# Minibinder edits against a Cellulomonas YCII-related protein

The target was a YCII-related domain-containing protein from an unclassified Cellulomonas, and the sequence may represent just one domain of it.

Target sequence: MTTATYVVLLHGDESEWAARDETSMAALDESHRTFAARCRDRGHEIVAGEELAIASTARIVRRGVGRPAEITDGPFTEAVEQLGGFYVVRTADLDGLVALVAETLTETAEIRPTIDHSGD

Its site was mostly helical, running from Asp13 to Met25, with Ile54 and Val80 contributed by other loops and Ser56 by another helix. The main stretch mixed small side chains (Ser15, Ala18, Ala19) with charged ones (Glu16, Arg20, Asp21, Glu22).

The binder was an 80-residue miniprotein that faced this site with a sheet and a helix.

Starting binder: SNIYIYFLRLYDPKNGKEFLILFVIDEDTGKAFNIKYNVNTGEETFTEYKDTESARKSLERIIERALEIGMEVELKEEKR

In silico complex, binder last:
């Protein structure tokens, strides 16, 4: 088992978020604290993590070959769920990380390995 | 009496998501709650607040977030 780096991309429905009461917001915050604590207990190192502002605050920059860049406001996608946050996690146990995310977090999570360029 | 009833409708024209939320805020007893109905799923939830200030803050924050993401917001107030 080799330690590798993964990004945990968290997607959520902004309409559901907007309609949440204080109790539901607090429960969401607590679930993330539980995730972080269990990562420490089980040998998953959280290297970074951020909560993102609403998707409409994004700037989208698109450039075709030989064309000027086009800049528009977010969201990037018309999907119901929008990227709302992420973690960067180092672990030797991807299956354990996936199980822990499933145990603790309620957002839709996309967990992807990063490309290791240290030998380049 | 000082019982305030707020009927809140949230509608997101981008995706058709719709919520109906009833707040009851009783300033005489200090009790407050809401009932939230998800029109799209039929899910109904009940939230009890520790005090009326917490309920009013929740109402304000829901409206602020809804407007921030471009939902349509309708609010009706009734005092009893």
């Amino acid at each position: 088992m080799t330690t590798a780096t993964y990004v945990v991309l968290l997607h959520g429905d902004e309409s559901e978020w907007a309609a949440r009461d204080e109790t539901s917001m607090a429960a969401l915050d607590e679930s993330h604290r539980t995730f972080a604590a269990r990562c420490r207990d089980r040998g998953h190192e959280i290297v970074a993590g951020e909560e993102l502002a609403i998707a409409s605050t994004a700037r989208i920059v698109r450039r075709g070959v030989g064309r000027p860049a086009e800049i528009t406001d977010g969201p990037f996608t018309e999907a119901v769920e929008q990227l709302g946050g992420f973690y960067v996690v180092r672990t030797a146990d991807l299956d354990g990380l996936v199980a822990l995310v499933a145990e603790t977090l309620t957002e839709t999570a996309e967990i992807r390995p990063t490309i290791d360029h240290s030998g380049d | 009496s000082n019982i305030y009833i707020y009927f809140l409708r949230l509608y997101d024209p981008k995706n058709g998501k719709e919520f109906l939320i009833l707040f009851v805020i009783d300033e005489d007893t200090g009790k407050a709650f809401n009932i939230k109905y998800n029109v799209n799923t039929g899910e109904e939830t009940f939230t009890e607040y520790k005090d009326t200030e917490s309920a009013r803050k929740s109402l304000e924050r829901i409206i602020e977030r809804a407007l921030e993401i471009g939902m349509e917001v309708e609010l009706k107030e009734e005092k009893r």

None of these binders was made or assayed, so every structure and outcome here is a prediction. Each trial was built on the best design so far, called the parent.

## Strand 2 of the binder's sheet

Trial 1, Asn15→Pro/Phe19→Tyr/Ser54→Asp, ranked worse than the starting design. On strand 2, Phe19 had lain against the target's Ser15, Glu16 and Ala19, whereas Tyr kept Ser15 and Ala19 but lost Glu16. In a binder loop, Pro15 traded Asn's faint touch on target Ser15 for packing against Val80. Helix position 54 had no lasting contact either way, and binder Arg61 gained a salt bridge to target Glu22. The added hydroxyl may have fitted poorly, but the three edits could not be separated.

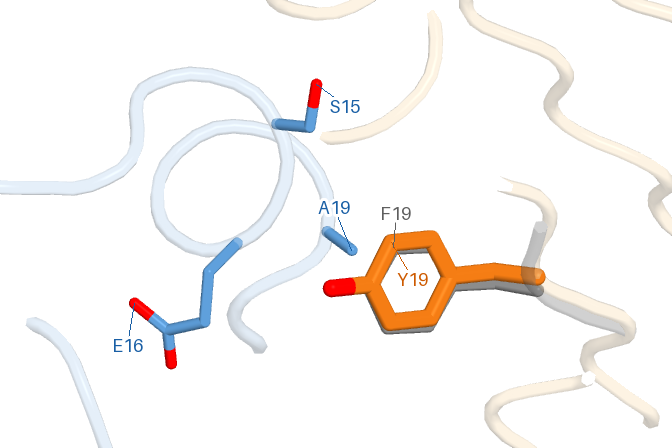
Phe19→Tyr beside target Ser15, Glu16 and Ala19, with the old side chain gray, the new one orange and target residues blue, as in all the close-ups. Here and below, any dashes link polar atoms that lie close in one sampled model; the text goes by what most predictions agree on, which may be fewer bonds.

Trial 2, Leu22→Thr, scored above the parent and was carried forward. Neither side chain at this strand 2 position made a steady contact with the target, so the interface did not explain the gain. Thr is β-branched and suits strands, which may have helped the binder's own fold.

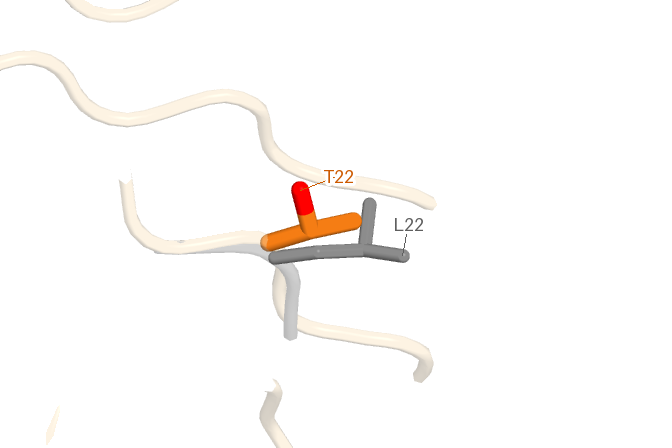
Leu22→Thr, with no target residue near enough to be drawn.

## The binder's helix and the target's alanine patch

In trial 3, Arg61→Lys/Ile62→His/Met71→Phe, predicted affinity was far lower. In the parent, the helix residues Arg61 and Ile62 had formed a salt bridge with target Glu22 and packed against target Ala19, respectively, while Met71 reached from a loop to target Ser15. The variant could not be placed reliably on the target. Lys kept the charge, so the polar His ring or the rigid Phe seemed likelier causes, though neither was tried alone.

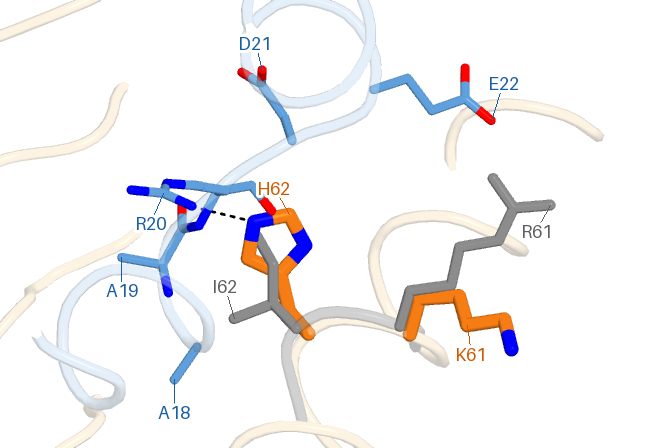
Ile62→His and Arg61→Lys near target Ala18, Ala19, Arg20, Asp21 and Glu22.

Trial 4, Lys36→Leu/Glu68→Arg/Ile69→Phe, scored far below the parent. From strand 3, Lys36 had hydrogen-bonded to the backbone of target Ala19. On the helix, Glu68 had rested against target Ile54, and Ile69 against Glu14, Ala18 and Ile54. No dependable binding arrangement emerged for the variant. It removed a hydrogen-bond donor, reversed a charge and put a ring in place of a compact side chain, and any of these could have contributed.

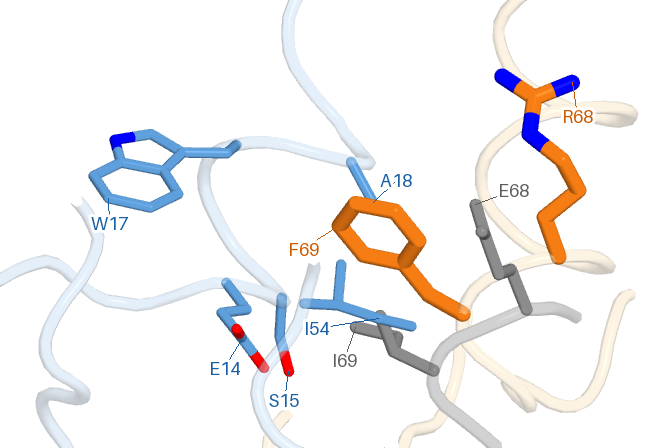
Ile69→Phe and Glu68→Arg near target Glu14, Ser15, Trp17, Ala18 and Ile54.

Trial 5, Phe19→Leu/Arg65→Tyr/Ala66→Leu, was predicted to diminish binding sharply, and the modelled complex was too uncertain to give contacts. Arg65, on the helix, had hydrogen-bonded to the target backbone at Trp17, Ala18 and Arg20 while lying against Trp17, Ala18 and Met25. Arginine suits the exposed carbonyls at the end of a helix, and Tyr cannot reproduce its spread of donors. The edits also shrank Phe19 over the target's Ser15, Glu16 and Ala19, and enlarged Ala66, which had only grazed target Ala18.

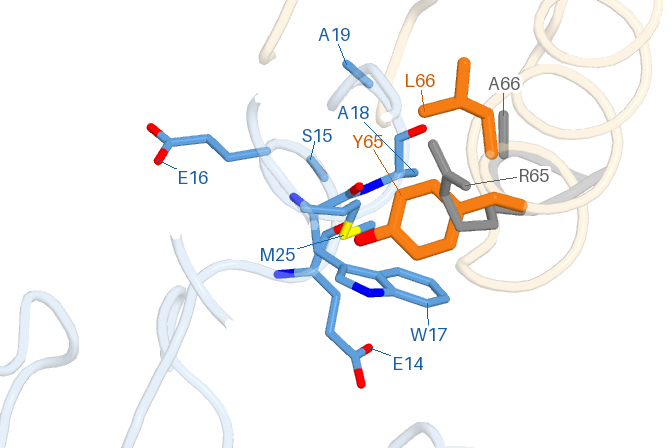
Arg65→Tyr and Ala66→Leu laid onto the parent's pose, near target Glu14 through Ala19 and Met25.

Trial 6, Lys36→Leu/Glu68→Asp, ranked worse. Leu36 could not make Lys's hydrogen bond to the target's Ala19 backbone and only brushed that residue. The shorter Asp68 gave up packing on target Ile54 for marginal contact with Ile54 and Ser56, and binder Ile69 lost target Ala18. Since Leu36 was present in this milder decline too, it probably did not account for all of trial 4's drop.

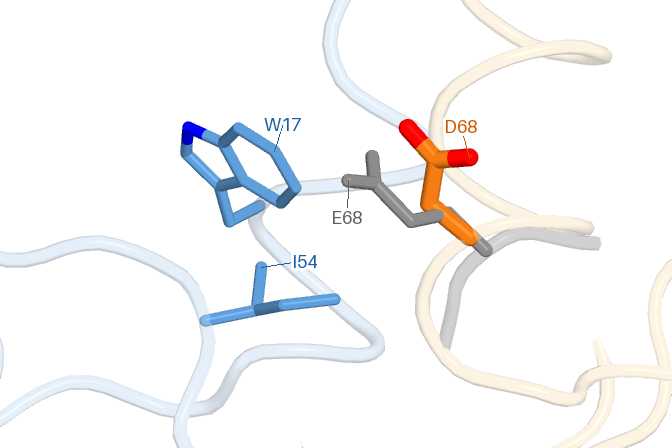
Glu68→Asp beside target Trp17 and Ile54.

With Ala66→Leu alone, in trial 7, predicted affinity was much lower. Ala66 had scarcely touched target Ala18, yet with Leu the binder had no reliable position on the target. The likely reading was that this helix position had little spare room, so that Leu crowded either the target or the binder's own core. This edit could have been enough to explain trial 5, which therefore said little about positions 19 and 65.

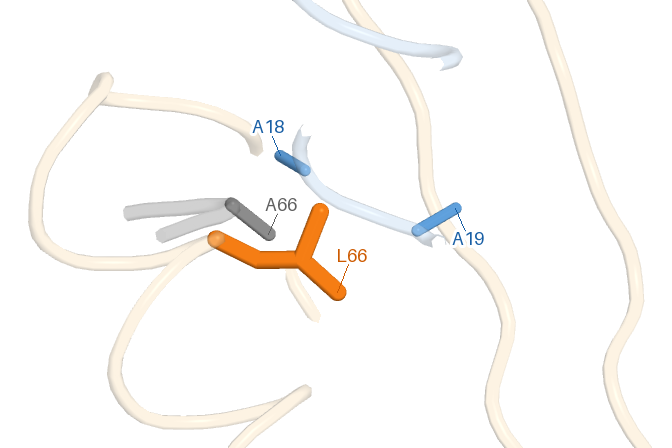
Ala66→Leu beside target Ala18 and Ala19.

## The helix beside the target's Glu22

Trial 8, Arg61→Gln, ranked about level with the parent and was not kept. The salt bridge to target Glu22 gave way to simple packing against the same residue. Exposed salt bridges compete with water and often contribute little, which may be why a neutral polar side chain did about as well.

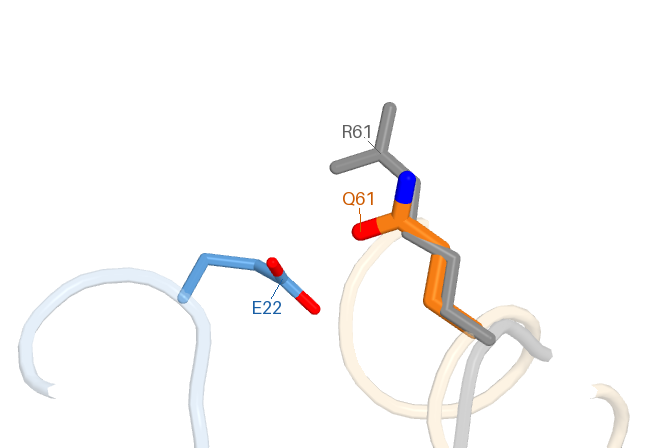
Arg61→Gln beside target Glu22.

Trial 9, Lys57→Asn, left predicted affinity essentially unchanged, so the parent stayed. Lys57, a helical turn before Arg61, had made no steady target contact, and Asn only skimmed target Glu22. Positive charge seemed dispensable here too, despite the acid nearby.

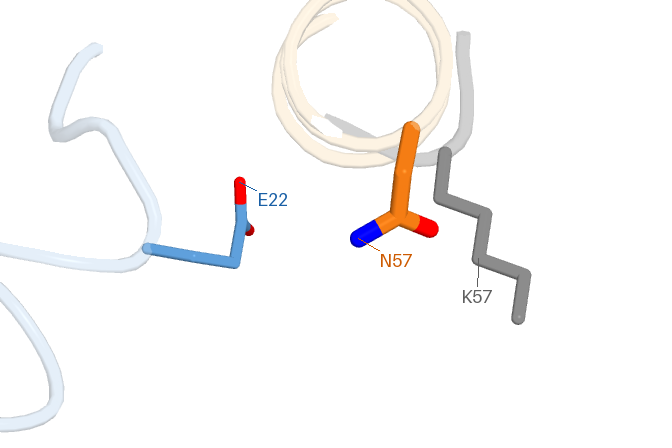
Lys57→Asn beside target Glu22.

Trial 10, Ser58→Asn/Arg61→Tyr/Ile69→Met, ranked far worse. On the helix, Ser58 had only grazed the target's Asp21 and Glu22, whereas Asn packed on Asp21 and hydrogen-bonded to the Glu22 backbone. Tyr61 replaced the salt bridge with packing against target Asp21, Glu22 and Met25, and Met69 kept Ile's partners, Glu14, Ala18 and Ile54.

Elsewhere, binder Thr47 lost its hold on target Asp21, binder Tyr49 gained a hydrogen bond to it, and binder Ile62 shifted from target Ala19 to Asp21. The larger side chains may have pushed the helix out of its seat, but the contacts did not single out a cause.

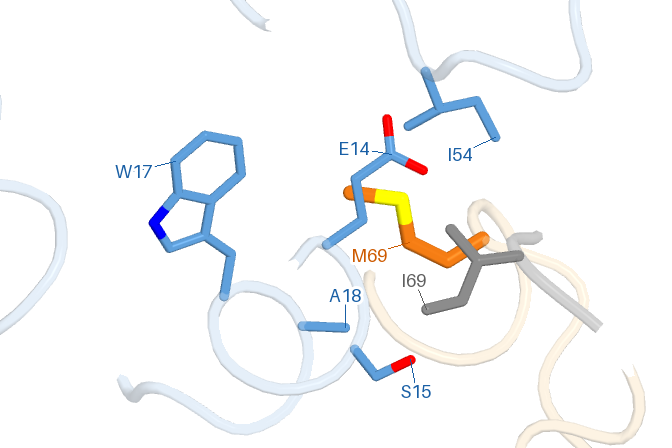
Ile69→Met near target Glu14, Ser15, Trp17, Ala18 and Ile54.

## The sheet and helix around the target's Ser15 to Asp21

Trial 11, Asp12→Asn/Arg65→Met, scored far below the parent. On strand 1, Asn12 preserved Asp's hydrogen bond to target Ser15. Met65, which has no side-chain donors, lost all of Arg's backbone hydrogen bonds along with its packing on target Trp17 and Met25, keeping only Ala18. Binder Ile62 also lost target Ala19, and binder Ile69 moved from target Ala18 to Ser15. The contacts pointed toward position 65, although that edit was not isolated.

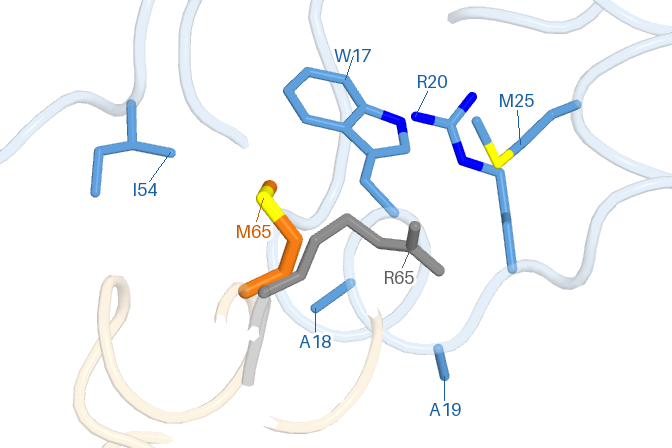
Arg65→Met near target Trp17, Ala18, Ala19, Arg20, Met25 and Ile54.

Trial 12, Tyr49→Asn/Lys57→Asn, was predicted to boost binding, and both edits entered the parent. In the loop after strand 4, Tyr49 had made only slight contact with target Asp21, whereas Asn hydrogen-bonded to it. Asn57 again just brushed target Glu22. Binder Asn34 and Ser54 gained hydrogen bonds to target Asp21 and Glu22, respectively, while binder Thr47 moved from Asp21 to Thr23 and Lys36 lost its bond to the target's Ala19 backbone.

Because Lys57→Asn had been neutral on the same parent, the gain probably came from Asn49, alone or in combination with it. A short amide can donate to a carboxylate while leaving room for other donors to approach.

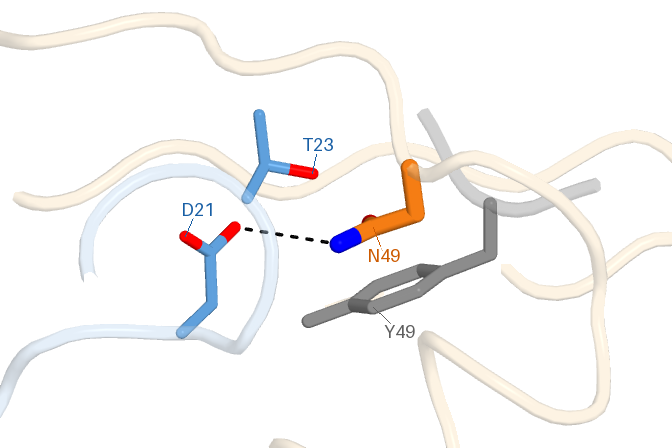
Tyr49→Asn beside target Asp21 and Thr23.

Trial 13, Phe19→Thr/Ala66→Arg/Met71→Gln, ranked far worse, with no trustworthy model of the complex. Thr was probably too small to cover the target's Ser15, Glu16 and Ala19 as Phe had, and Gln made the side chain over Ser15 more polar. Arg66, beside target Ala18, fitted the crowding inferred in trial 7, though the blame could not be divided.

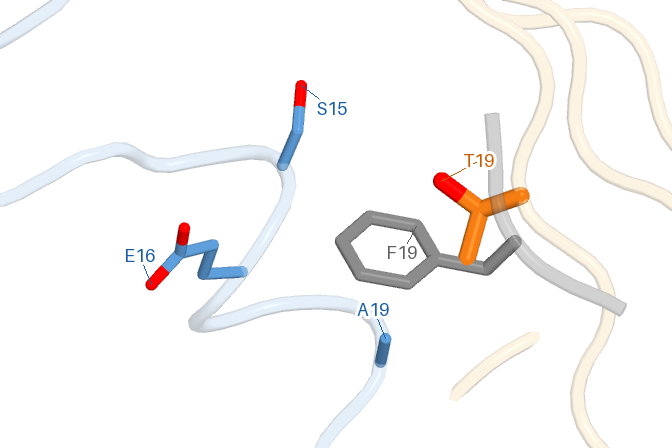
Phe19→Thr laid onto the parent's pose, beside target Ser15, Glu16 and Ala19.

For trial 14, Thr47→Lys, predicted affinity was about the same, and the edit was dropped. On strand 4, Thr had packed against target Thr23, while Lys made only glancing contact with Asp21 and Ser24. The added charge formed no salt bridge, and this edge position appeared fairly tolerant.

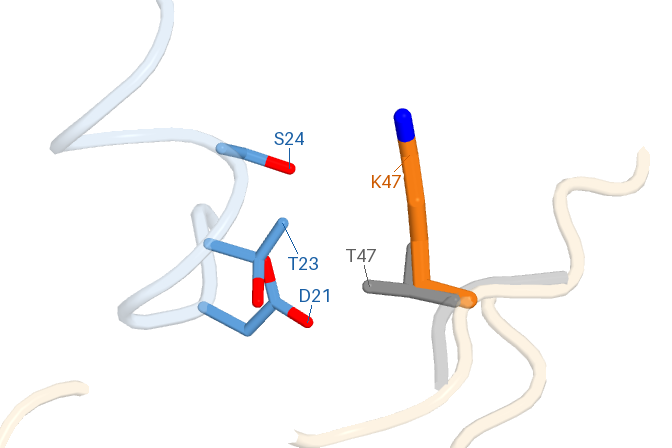
Thr47→Lys near target Asp21, Thr23 and Ser24.

## The helix from the target's Glu22 to Ile54

Trial 15, Asp12→Asn/Arg61→Gln/Glu68→Ala, scored above the parent and replaced it. Asn12 kept the hydrogen bond to target Ser15. Arg61 had no steady contact in this parent, whereas Gln both packed against target Glu22 and hydrogen-bonded to it. Ala68 gave up Glu's packing on target Ile54, only grazing Ile54 and Ser56.

Removing two acids near an acidic site may have reduced repulsion, and Ala favors helices, but no edit could be credited alone. Gln61 had been neutral on an earlier parent, so any benefit from it may have depended on its neighbors. The presence of Asn12 here also strengthened the suspicion that Met65 had caused trial 11's drop.

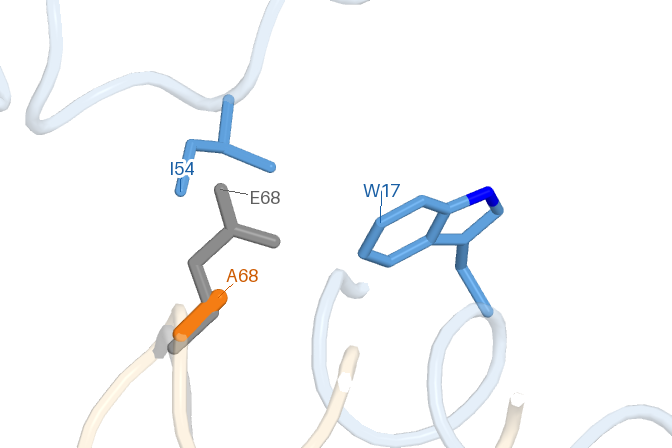
Glu68→Ala beside target Trp17 and Ile54.

Trial 16, Ile62→Leu/Arg65→Pro, was predicted to diminish binding greatly, and the binder's placement became uncertain. Ile62 had packed against target Ala19 and Arg20. Arg65 had bonded to the target backbone at Ala18 and Arg20 and lain against Trp17, Ala18 and Met25. Proline lacks those donors and tends to break a helix, making it a likelier cause than the conservative Leu.

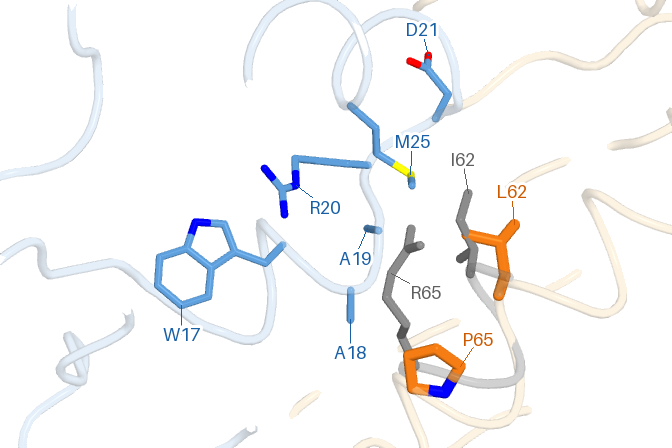
Arg65→Pro and Ile62→Leu near target Trp17 through Asp21 and Met25.

Trial 17, Ile69→Arg, ranked far worse. Arg retained Ile's packing on target Glu14 and Ile54 and added a hydrogen bond to the Glu14 backbone. Farther along the helix, however, binder Asn57 and Gln61 lost their hydrogen bonds to target Glu22. A longer side chain may have levered the helix away, which would also fit the Phe and Met variants, though those carried other edits.

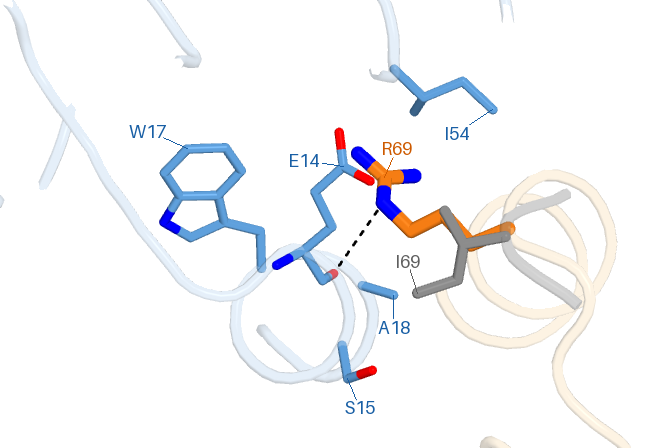
Ile69→Arg near target Glu14, Ser15, Trp17, Ala18 and Ile54.

In trial 18, Ser58→Asn/Gln61→Arg/Ala68→Lys, predicted affinity was lower. Asn58 matched what Ser did in this parent, packing on target Asp21 and bonding to the Glu22 backbone. Lys68 stayed as marginal to target Ile54 and Ser56 as Ala had been, while Arg61 lost Gln's contacts with Glu22.

Binder Asn34 and Asn49 also lost their bonds to target Asp21, and binder Thr47 swung back from Thr23 to bond with Asp21. Binder Lys36 gained packing on target Ala19, and Asn38 a bond to target Glu16. These gains apparently did not offset the disturbed network around the two acids.

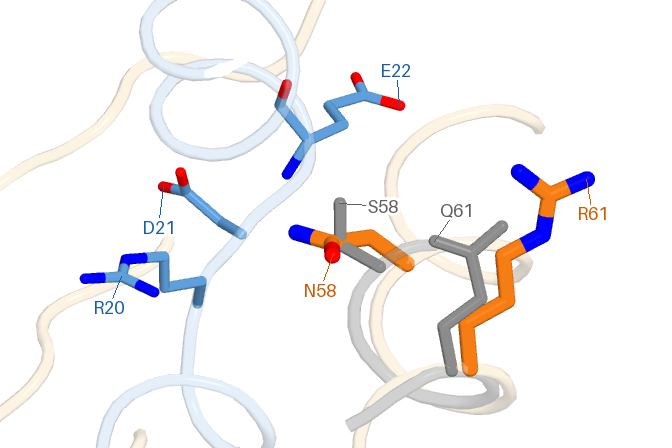
Ser58→Asn and Gln61→Arg near target Arg20, Asp21 and Glu22.

## The whole interface

The best design was the one from trial 15, carrying Asp12→Asn/Leu22→Thr/Tyr49→Asn/Lys57→Asn/Arg61→Gln/Glu68→Ala. It ranked far better than the start, and its interface was predicted with confidence.

Final binder: SNIYIYFLRLYNPKNGKEFLITFVIDEDTGKAFNIKYNVNTGEETFTENKDTESARNSLEQIIERALAIGMEVELKEEKR

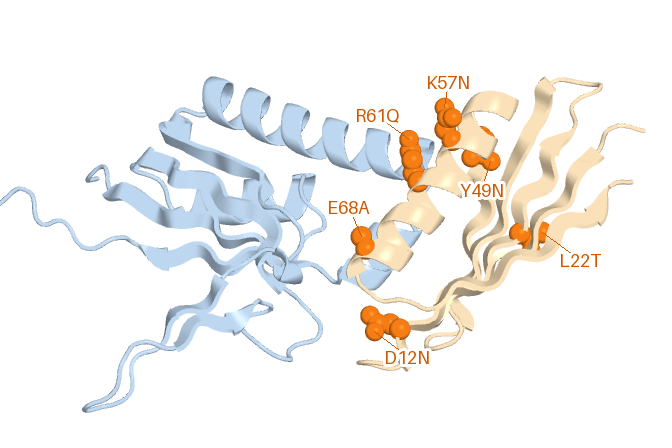
The final complex, with the target pale blue, the binder pale orange and the side chains that differ from the start as orange spheres.

## What this target wants from a binder

The predictions favored a close-fitting nonpolar surface over the target's Ser15 and Ala19, supplied by binder Leu10, Phe19, Ile21, Ile62 and Met71. Beside it, Asn12 hydrogen-bonded to target Ser15, and Lys17 formed a salt bridge with target Asp13. On the helix, they favored Arg65 against the target's Ala18 and Arg20 backbone, a small residue at 66, and compact Ile69 against target Glu14 and Ile54. The evidence at 66 and 69 included single edits, whereas Arg65 and Phe19 were only ever changed alongside others.

Around the target's acids, the predictions favored neutral hydrogen-bond donors: binder Asn34 and Asn49 for Asp21, and Ser54, Asn57, Ser58 and Gln61 for Glu22. Positive charge at binder positions 47, 57 and 61 brought no evident advantage, and position 68 could be as small as Ala.

The changes they disfavored were bulk at 66, longer side chains at 69, and combinations that replaced Arg65 or Phe19. A new local contact was no guarantee of higher predicted affinity, especially when contacts elsewhere on the interface were lost with it.